An antibody Fv against hydrogenase maturation factor HypA

The target is hydrogenase maturation factor HypA from Actinomycetes: MAVPQSGLTRSQRAYRQRKPATTGPTVHEFAITQSVVDAACERAAGRRVRSVRVRVGALTAVVPEAMRFCFDLVSEGTSLEGARLDIDQRPGIGLCRTCGRTVSLDDHVLLCHCGSADLAVVSGRELEIVSMEVG

The starting binder is an antibody Fv: VH: EVQLQQSGTVLARPGTSVKMSCKASGYTYTDPFSHWVKQRPGQGLEWIGSISMDSRTTNYKQKFKGKAKLTAVTSASTAYMEVNSLTNEDSAVYYCTRLEMDIYFFYWGQGTLVTVSA VL: DIQMTQTTSSLSASLGDRVTIGCRASQDISKIVNWYQQKPDGAVRLLIYYFDNLASGVPSRFSGSGSGTHFSLTISNLEQEDIGTYFCHQNYDLPWTFGSGTKLEIK

Modelled complex:
């Protein structure tokens, strides 16, 4: 069976999937979003959800725009259908245990410029529902 | 609640030394590095150095090497700073600060005032 | 050493005003910039970390922004309690360095 095309060539889709930020969702974003919607539905306990606020760290590699797209699709037919998704992005931050410097992990490189890989990751792995509005 | 409690005001003569303390309490997951910052009257903040509560590794701003000595007693959650050969330039408020990693929050002590006068 | 420059040393504003305090790093610091408030009694409080993240317990009228090596703290709807001196801080590299501070007064 041929894979559906969305107006891009096969090479363009593969290229875009290798570059985060400006393209459609990956399997990763679908899986993450499905997990969030499932958890939110469970917490809603049958009540209609008007909004969900989700905290997402940079190290999850989730692209917010892709997550919003996935959320609209995955939430159809659930308690979350039509709900507003608010994404609270958190930066990737590491602390070097060797020298005490702070390291940005937004590029997913877990290495201090002192040469140490002994980092405590203090921000960037978040994936959690912060709040929901039901009614 | 996380607190950094610093030792009290010091009045000192030129040429002497002072040793001040910073005791941490109420935290669950902290950066092992304890940092020290100097503020002269009416002026900005100047980093002095840091010490790892775990390994005792120290870092000093170049101008404070040999001037300030950082030590720690890990079992007491207390960092110490000794400033030697005091001059009028050492009159300042000295702060300690540490990061609580769970919420990414730098807590600051209340400061230790050191006044050096003849 | 990385220099952090705050060109405005003092600022006077009215209750309810919106003020913006700027800070420039002398080199790229991967946006590892924090903002602190120092109250007149000397107490120092973290407001913003990693250029635009609001610290726990800080009112939402405080916000941070930045691009390249230029960073800003914005205080909207000024309140009397906002009196104090505001410092930017880089903890990207050692030694840590701070801006010279911007003293905020409410007229």
């Amino acid at each position: 069976m041929a894979v559906p095309q969305s107006g891009l060539t096969r090479s363009q889709r593969a290229y875009r999937q290798r570059k985060p930020a400006t393209t459609g969702p990956t399997v990763h974003e679908f899986a993450i979003t499905q997990s969030v919607v499932d958890a939110a539905c469970e917490r809603a306990a049958g009540r209609r959800v008007r909004s969900v606020r989700v905290r997402v760290g940079a190290l999850t590699a989730v692209v917010p725009e892709a997550m919003r797209f996935c959320f609209d699709l995955v939430s159809e037919g659930t308690s979350l259908e039509g709900a507003r998704l608010d994404i609270d992005q958190r930066p990737g931050i590491g602390l070097c245990r060797t020298c005490g410097r702070t390291v940005s992990l937004d590029d997913h490189v877990l290495l201090c410029h002192c040469g140490s890989a002994d980092l405590a990751v203090v921000s960037g792995r978040e994936l959690e529902i912060v709040s929901m509005e039901v009614g | 609640e996380v607190q950094l409690q610093q030792s009290g005001t010091v009045l000192a003569r030129p040429g002497t030394s002072v040793k001040m303390s910073c005791k941490a309490s109420g935290y669950t997951y902290t950066d092992p590095f304890s940092h020290w910052v100097k503020q002269r009257p009416g002026q900005g903040l100047e980093w002095i150095g840091s010490i790892s509560m775990d390994s005792r590794t120290t870092n000093y701003k170049q101008k404070f090497k040999g001037k300030a000595k950082l030590t720690a007693v890990t079992s007491a959650s207390t960092a110490y700073m000794e400033v030697n050969s005091l001059t009028n330039e050492d009159s300042a408020v000295y702060y300690c600060t540490r990061l609580e990693m769970d919420i990414y929050f730098f807590y600051w002590g209340q400061g230790t005032l050191v006044t050096v006068s003849a | 050493d990385i220099q952090m420059t705050q060109t405005t040393s003092s600022l006077s504003a009215s209750l309810g005003d919106r003020v913006t305090i700027g800070c420039r790093a002398s080199q790229d610091i991967s946006k590892i910039v924090n903002w602190y408030q120092q109250k007149p009694d000397g107490a120092v409080r973290l407001l913003i970390y990693y250029f635009d993240n609001l610290a726990s317990g800080v009112p939402s009228r405080f916000s941070g922004s930045g691009s390249g090596t230029h960073f800003s703290l914005t205080i909207s709807n000024l309140e009397q309690e906002d009196i104090g001196t505001y410092f930017c801080h880089q903890n990207y590299d050692l030694p840590w360095t701070f801006g010279s501070g911007t003293k905020l007064e409410i007229k």

Residues are numbered sequentially along each chain, not by an antibody convention. All structures and outcomes here are computed rather than measured, so every effect on binding is a prediction.

The site is built from short strands and loops. The target presents hydrophobic side chains at P91, I93, L95 and V122, polar groups at T102, S104 and D106, and arginines at R90, R97 and R101. In the starting model, heavy-chain L99, M101 and Y104 of CDR-H3 together cover target I93, L95 and V122, while heavy-chain F33 rests on the loop around target C99. The light chain lies along target R101 to S104 and reaches target R90, P91 and H113. Each trial alters the baseline, meaning the best design so far, and is compared with it.

Trial 1 combines heavy-chain Y29V with light-chain D93P, and the pair is predicted to be severely damaging. In the baseline, heavy-chain Y29 only grazes target R97 and A120, whereas light-chain D93 forms a salt bridge with target R101. Proline removes that charge and constrains the CDR-L3 backbone, a plausible cause. However, the variant cannot be placed reliably on the target, and the two changes cannot be separated. Neither is kept.

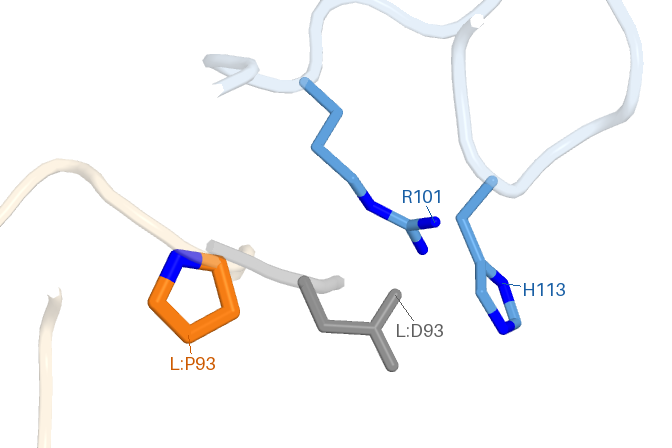
Light-chain D93P is shown with target R101 and H113, with the old side chain in gray, the new one in orange and target residues in blue. Only one of the repeated predictions is pictured each time, with dashes for its possible hydrogen bonds; some don't hold up in repeat predictions, and the text doesn't count them.

Trial 2 makes heavy-chain T57S and light-chain Y49S. Predicted affinity is lower, so the baseline stands. Light-chain Y49, although a framework residue, hydrogen-bonds to target R90 and lies against target I93. Serine keeps a hydroxyl but holds neither contact, presumably because it is too short. The heavy-chain change gives up only a faint contact with target T98, making the tyrosine the likelier loss.

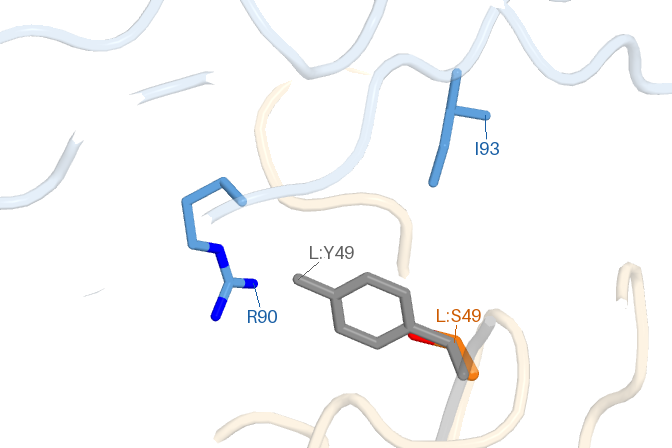
Light-chain Y49S is shown with target R90 and I93.

With light-chain I32N and Y49E, trial 3 is far less likely to bind, by the model, and is discarded. No dependable complex emerges, so only the old contacts offer clues. Light-chain I32 lies across target T102, V103 and S104, and asparagine would make that packing surface polar. Glutamate at light-chain 49 might pair with target R90, but it offers no ring to cover target I93.

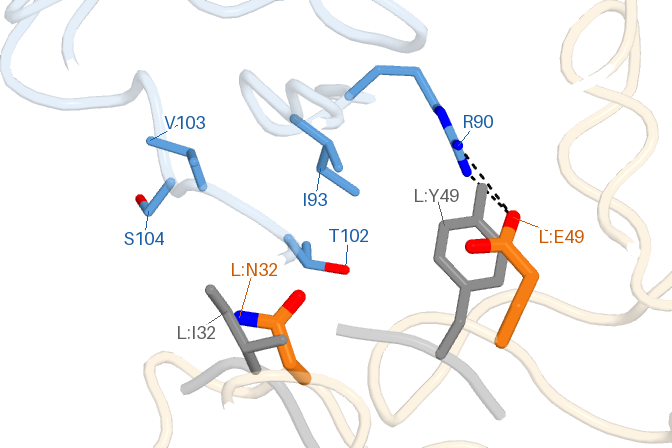
Light-chain I32N and Y49E are shown with target R90, I93, T102, V103 and S104.

Trial 4 introduces light-chain N91I and D93G, and the predicted effect is strongly negative. Light-chain N91 holds target T102 through hydrogen bonds, one of them backbone to backbone. Isoleucine brings a branched side chain that cannot hydrogen-bond, while glycine removes the charge that pairs with target R101. Either could unsettle CDR-L3, though the variant's position is too uncertain to tell. Both are dropped.

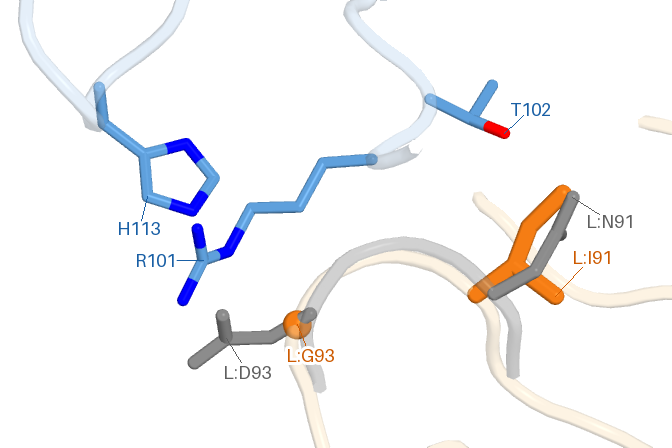
Light-chain N91I and D93G are laid onto the earlier design's pose, beside target R101, T102 and H113.

Trial 5 makes the single change heavy-chain D31S, which is predicted to be advantageous. The aspartate sits against target L95, whereas serine only brushes it, and heavy-chain L99 also loses its packing there. Contacts alone therefore do not explain the gain. One possibility is that a small neutral residue avoids the cost of stripping water from a charge beside a leucine. This variant becomes the baseline.

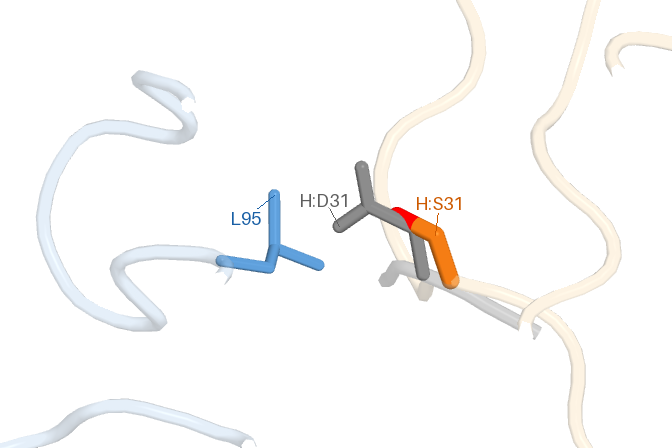
Heavy-chain D31S is shown with target L95.

Trial 6, light-chain S30G with Y49R, is inferior by the score and is not retained. The tyrosine's hydrogen bond to target R90 and its packing against target P91 and I93 give way to an arginine close to R90, where like charges probably repel. Glycine loses a marginal contact with target S104. Nearby, light-chain I32 stops packing against target V103 and S104, as does light-chain Y50 against S104.

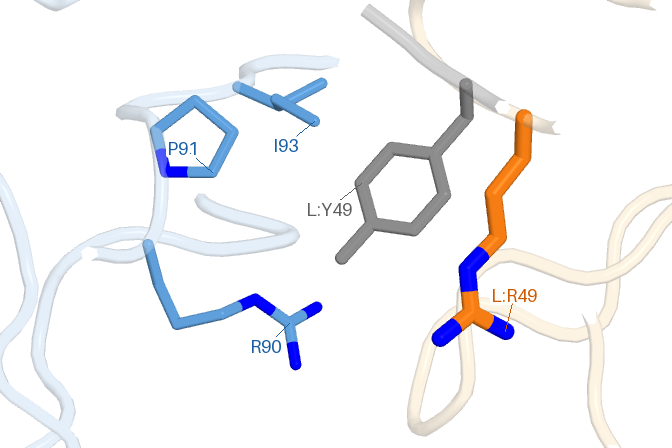
Light-chain Y49R is shown with target R90, P91 and I93.

Trial 7 pairs heavy-chain M101L with light-chain N53Q, and predicted affinity is higher. In the baseline the methionine packs only against target V122. Leucine meets both target L95 and V122, suggesting that its branched shape suits this hydrophobic patch. The glutamine rests on target P91 just as the asparagine does, and heavy-chain Y104 gains a hydrogen bond to target T102. Neither change is tested alone, and both enter the baseline.

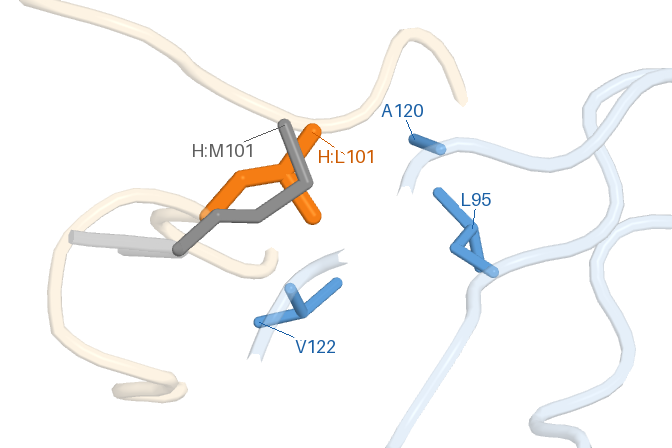
Heavy-chain M101L is shown with target L95, A120 and V122.

Trial 8 applies light-chain Q53N and N91F. The predicted effect is heavily negative, and the baseline is unchanged. The first change merely restores an asparagine that contacts target P91 in earlier designs, so suspicion falls on the second. A phenyl ring may crowd the close approach that light-chain 91 needs to hydrogen-bond with target T102, but there is no trustworthy bound structure to confirm this.

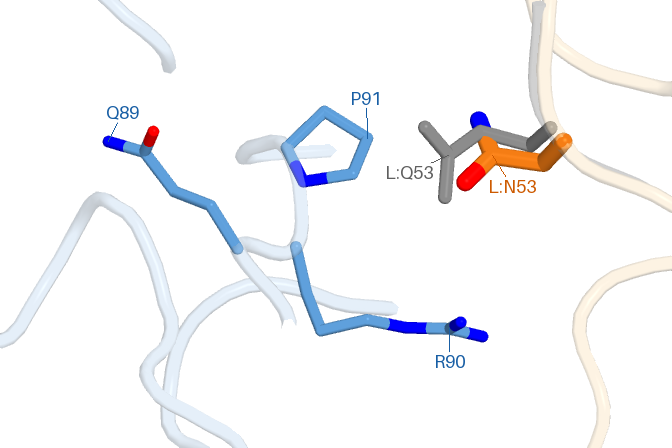
Light-chain Q53N is laid onto the earlier design's pose, beside target Q89, R90 and P91.

In trial 9, heavy-chain F33S and light-chain N91T give a design that is far inferior by the score. Heavy-chain F33 spreads its ring over target R97, C99 and G100, a surface that serine could hardly cover. Threonine is polar, but it branches next to the backbone and may fit poorly against target T102. The model settles on no clear binding arrangement, and both changes are set aside.

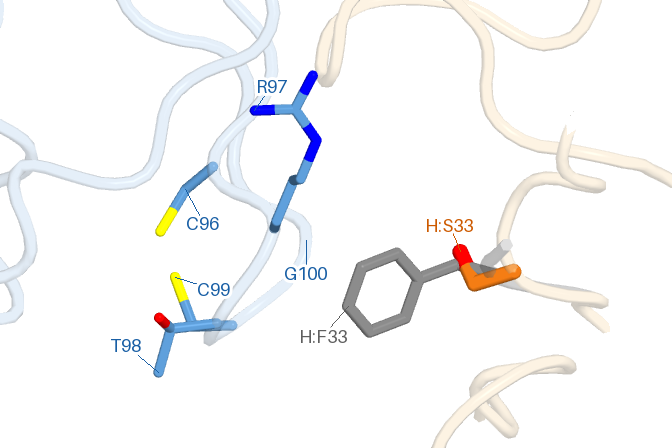
Heavy-chain F33S is laid onto the earlier design's pose, beside target C96, R97, T98, C99 and G100.

Trial 10 joins light-chain N91F to D93T, and predicted affinity is much lower. The old residues bond to neighboring target residues, T102 and R101. The replacements put a bulky ring at the first contact and remove the charge from the second, which may undo the hold of CDR-L3 on this strand. The variant has no reliable placement and is not carried forward.

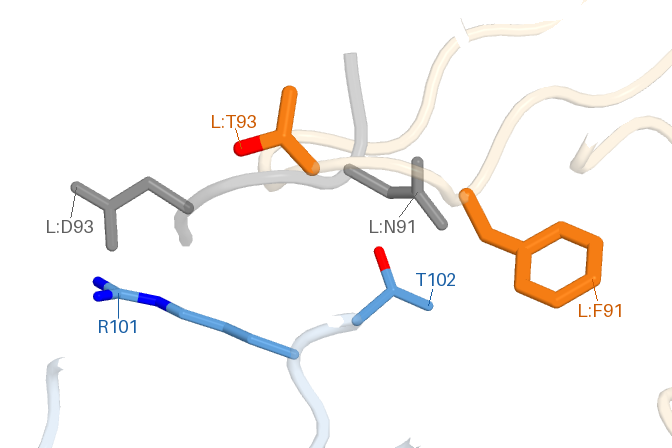
Light-chain N91F and D93T are shown with target R101 and T102.

Trial 11 tests heavy-chain N59D with light-chain L94V, a combination predicted to be highly damaging. In the baseline both residues only skim target C99, and the leucine also brushes target R101. Such slight contacts do not explain so large a loss, and the variant yields no convincing complex to inspect. The baseline stays.

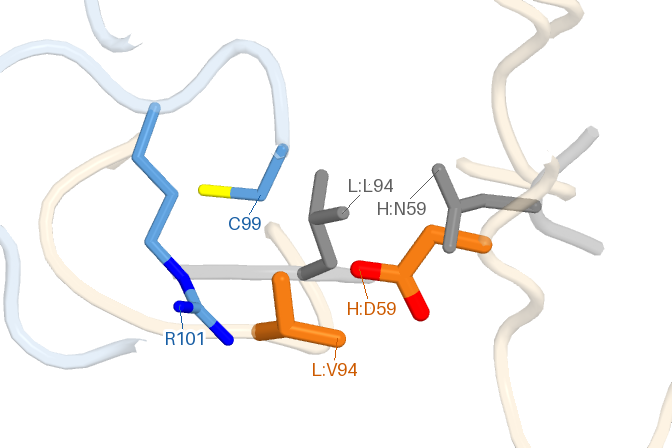
Heavy-chain N59D and light-chain L94V are shown with target C99 and R101.

Trial 12 carries heavy-chain S31V and light-chain I32F and is less likely to bind, by the model. Valine loses the faint contact with target L95. Phenylalanine adds target I93 and S104 to the isoleucine's contacts with T102 and V103, and heavy-chain N59 regains a hydrogen bond to the backbone of target C99. However, hydrogen bonds vanish between heavy-chain Y104 and target T102, and between light-chain Y50 and target S104. The larger ring may gain its contacts at its neighbors' expense. Neither change is kept.

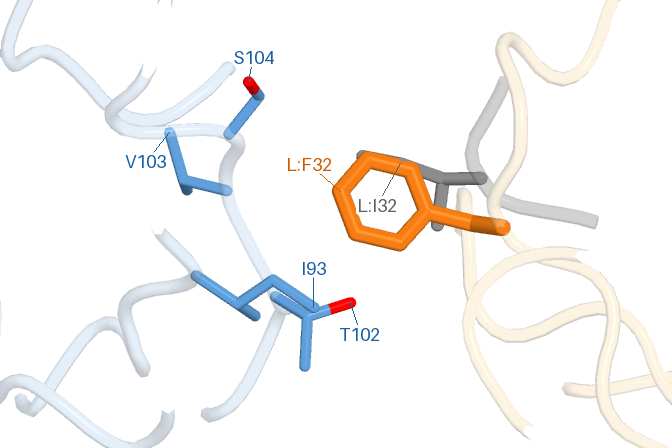
Light-chain I32F is shown with target I93, T102, V103 and S104.

Trial 13 makes heavy-chain S52N and light-chain N91D, and the predicted effect is positive. The new asparagine just reaches target R97, where serine has no lasting contact. Aspartate, nearly identical to asparagine in shape, preserves both the backbone pairing and the further hydrogen bond with target T102. Heavy-chain Y104 now also packs against that threonine. The added negative charge may suit a site bordered by arginines, but the gain belongs to the pair, and both join the baseline.

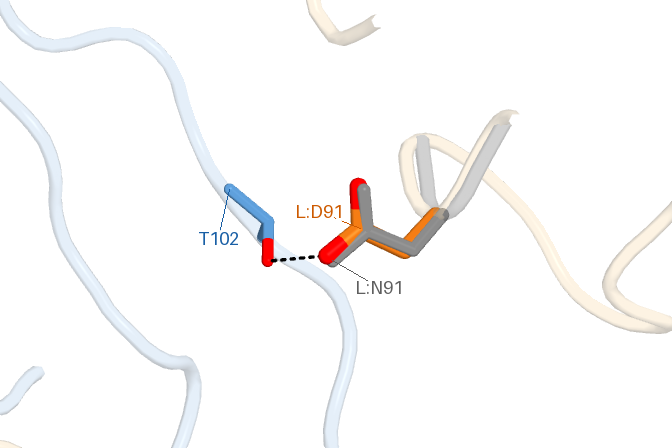
Light-chain N91D is shown with target T102.

For trial 14, light-chain Y49N and L94I, predicted affinity is lower. Isoleucine packs against target R101, which leucine only grazes, and light-chain Q53 gains a hydrogen bond to target R90. Against this, light-chain 49 no longer covers target I93, heavy-chain Y104 loses its hydrogen bond to target T102, and light-chain Y50 loses its packing against target S104. These losses appear to outweigh the gains, and the baseline holds.

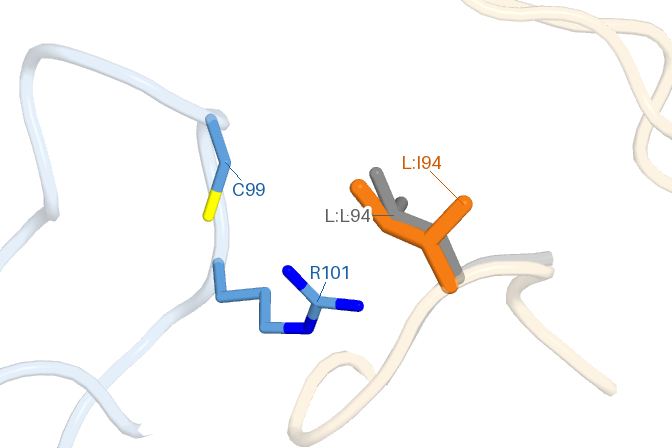
Light-chain L94I is shown with target C99 and R101.

Trial 15 combines heavy-chain Y104R with light-chain Y92I and is much less likely to bind, by the model. Heavy-chain Y104 packs against target I93, T102 and V122 and hydrogen-bonds to T102, whereas arginine keeps only the V122 contact. Light-chain Y92 rests on target H113, while isoleucine makes only glancing contacts with target R101, T102 and H113. Neither replacement seems to supply the broad face of a tyrosine, and both are rejected.

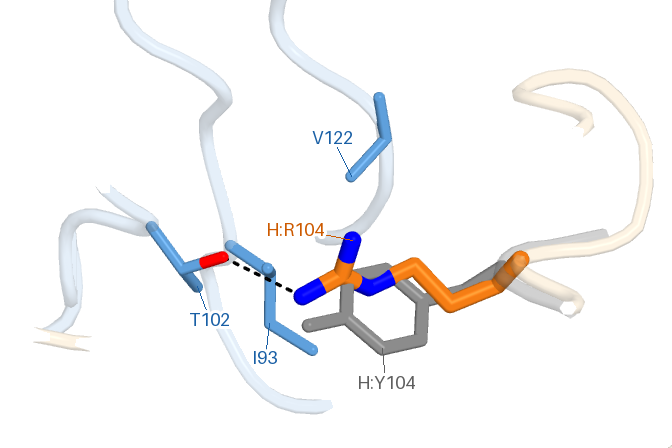
Heavy-chain Y104R is shown with target I93, T102 and V122.

The best design is that of trial 13, carrying heavy-chain D31S, S52N and M101L with light-chain N53Q and N91D. It is far superior to the start by the score, and its interface is modeled with confidence. Its sequence is: VH: EVQLQQSGTVLARPGTSVKMSCKASGYTYTSPFSHWVKQRPGQGLEWIGSINMDSRTTNYKQKFKGKAKLTAVTSASTAYMEVNSLTNEDSAVYYCTRLELDIYFFYWGQGTLVTVSA VL: DIQMTQTTSSLSASLGDRVTIGCRASQDISKIVNWYQQKPDGAVRLLIYYFDQLASGVPSRFSGSGSGTHFSLTISNLEQEDIGTYFCHQDYDLPWTFGSGTKLEIK

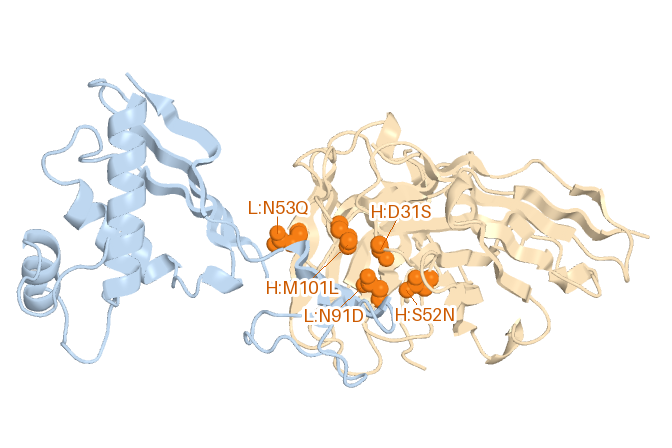
The whole final complex is shown with the target in pale blue, the binder in pale orange and side chains that differ from the start as orange spheres.

Against this target, the predictions favor a close polar fit along the T102 strand, surrounded by aromatic and aliphatic packing. At light-chain 91 they favor aspartate or asparagine bonded to target T102, with light-chain D93 pairing with target R101. Designs with isoleucine, phenylalanine or threonine at the first position, or without aspartate at the second, all fare far worse, although each carries two changes.

Around this center, the favored design places heavy-chain Y104 on target I93, T102 and V122, heavy-chain F33 on the target's C99 loop, and light-chain Y92 on target H113. Light-chain Y49 covers target I93, and every design replacing it is predicted to bind less well. Light-chain Y50 hydrogen-bonds to target S104 and D106, though it is never varied. Medium-sized aliphatic residues appear to suit light-chain 32 and heavy-chain 101, and serine is preferred to aspartate at heavy-chain 31, beside target L95. The predictions argue against removing the interface's aromatic rings, putting a positive charge near target R90, or adding bulk that costs neighboring residues their hydrogen bonds.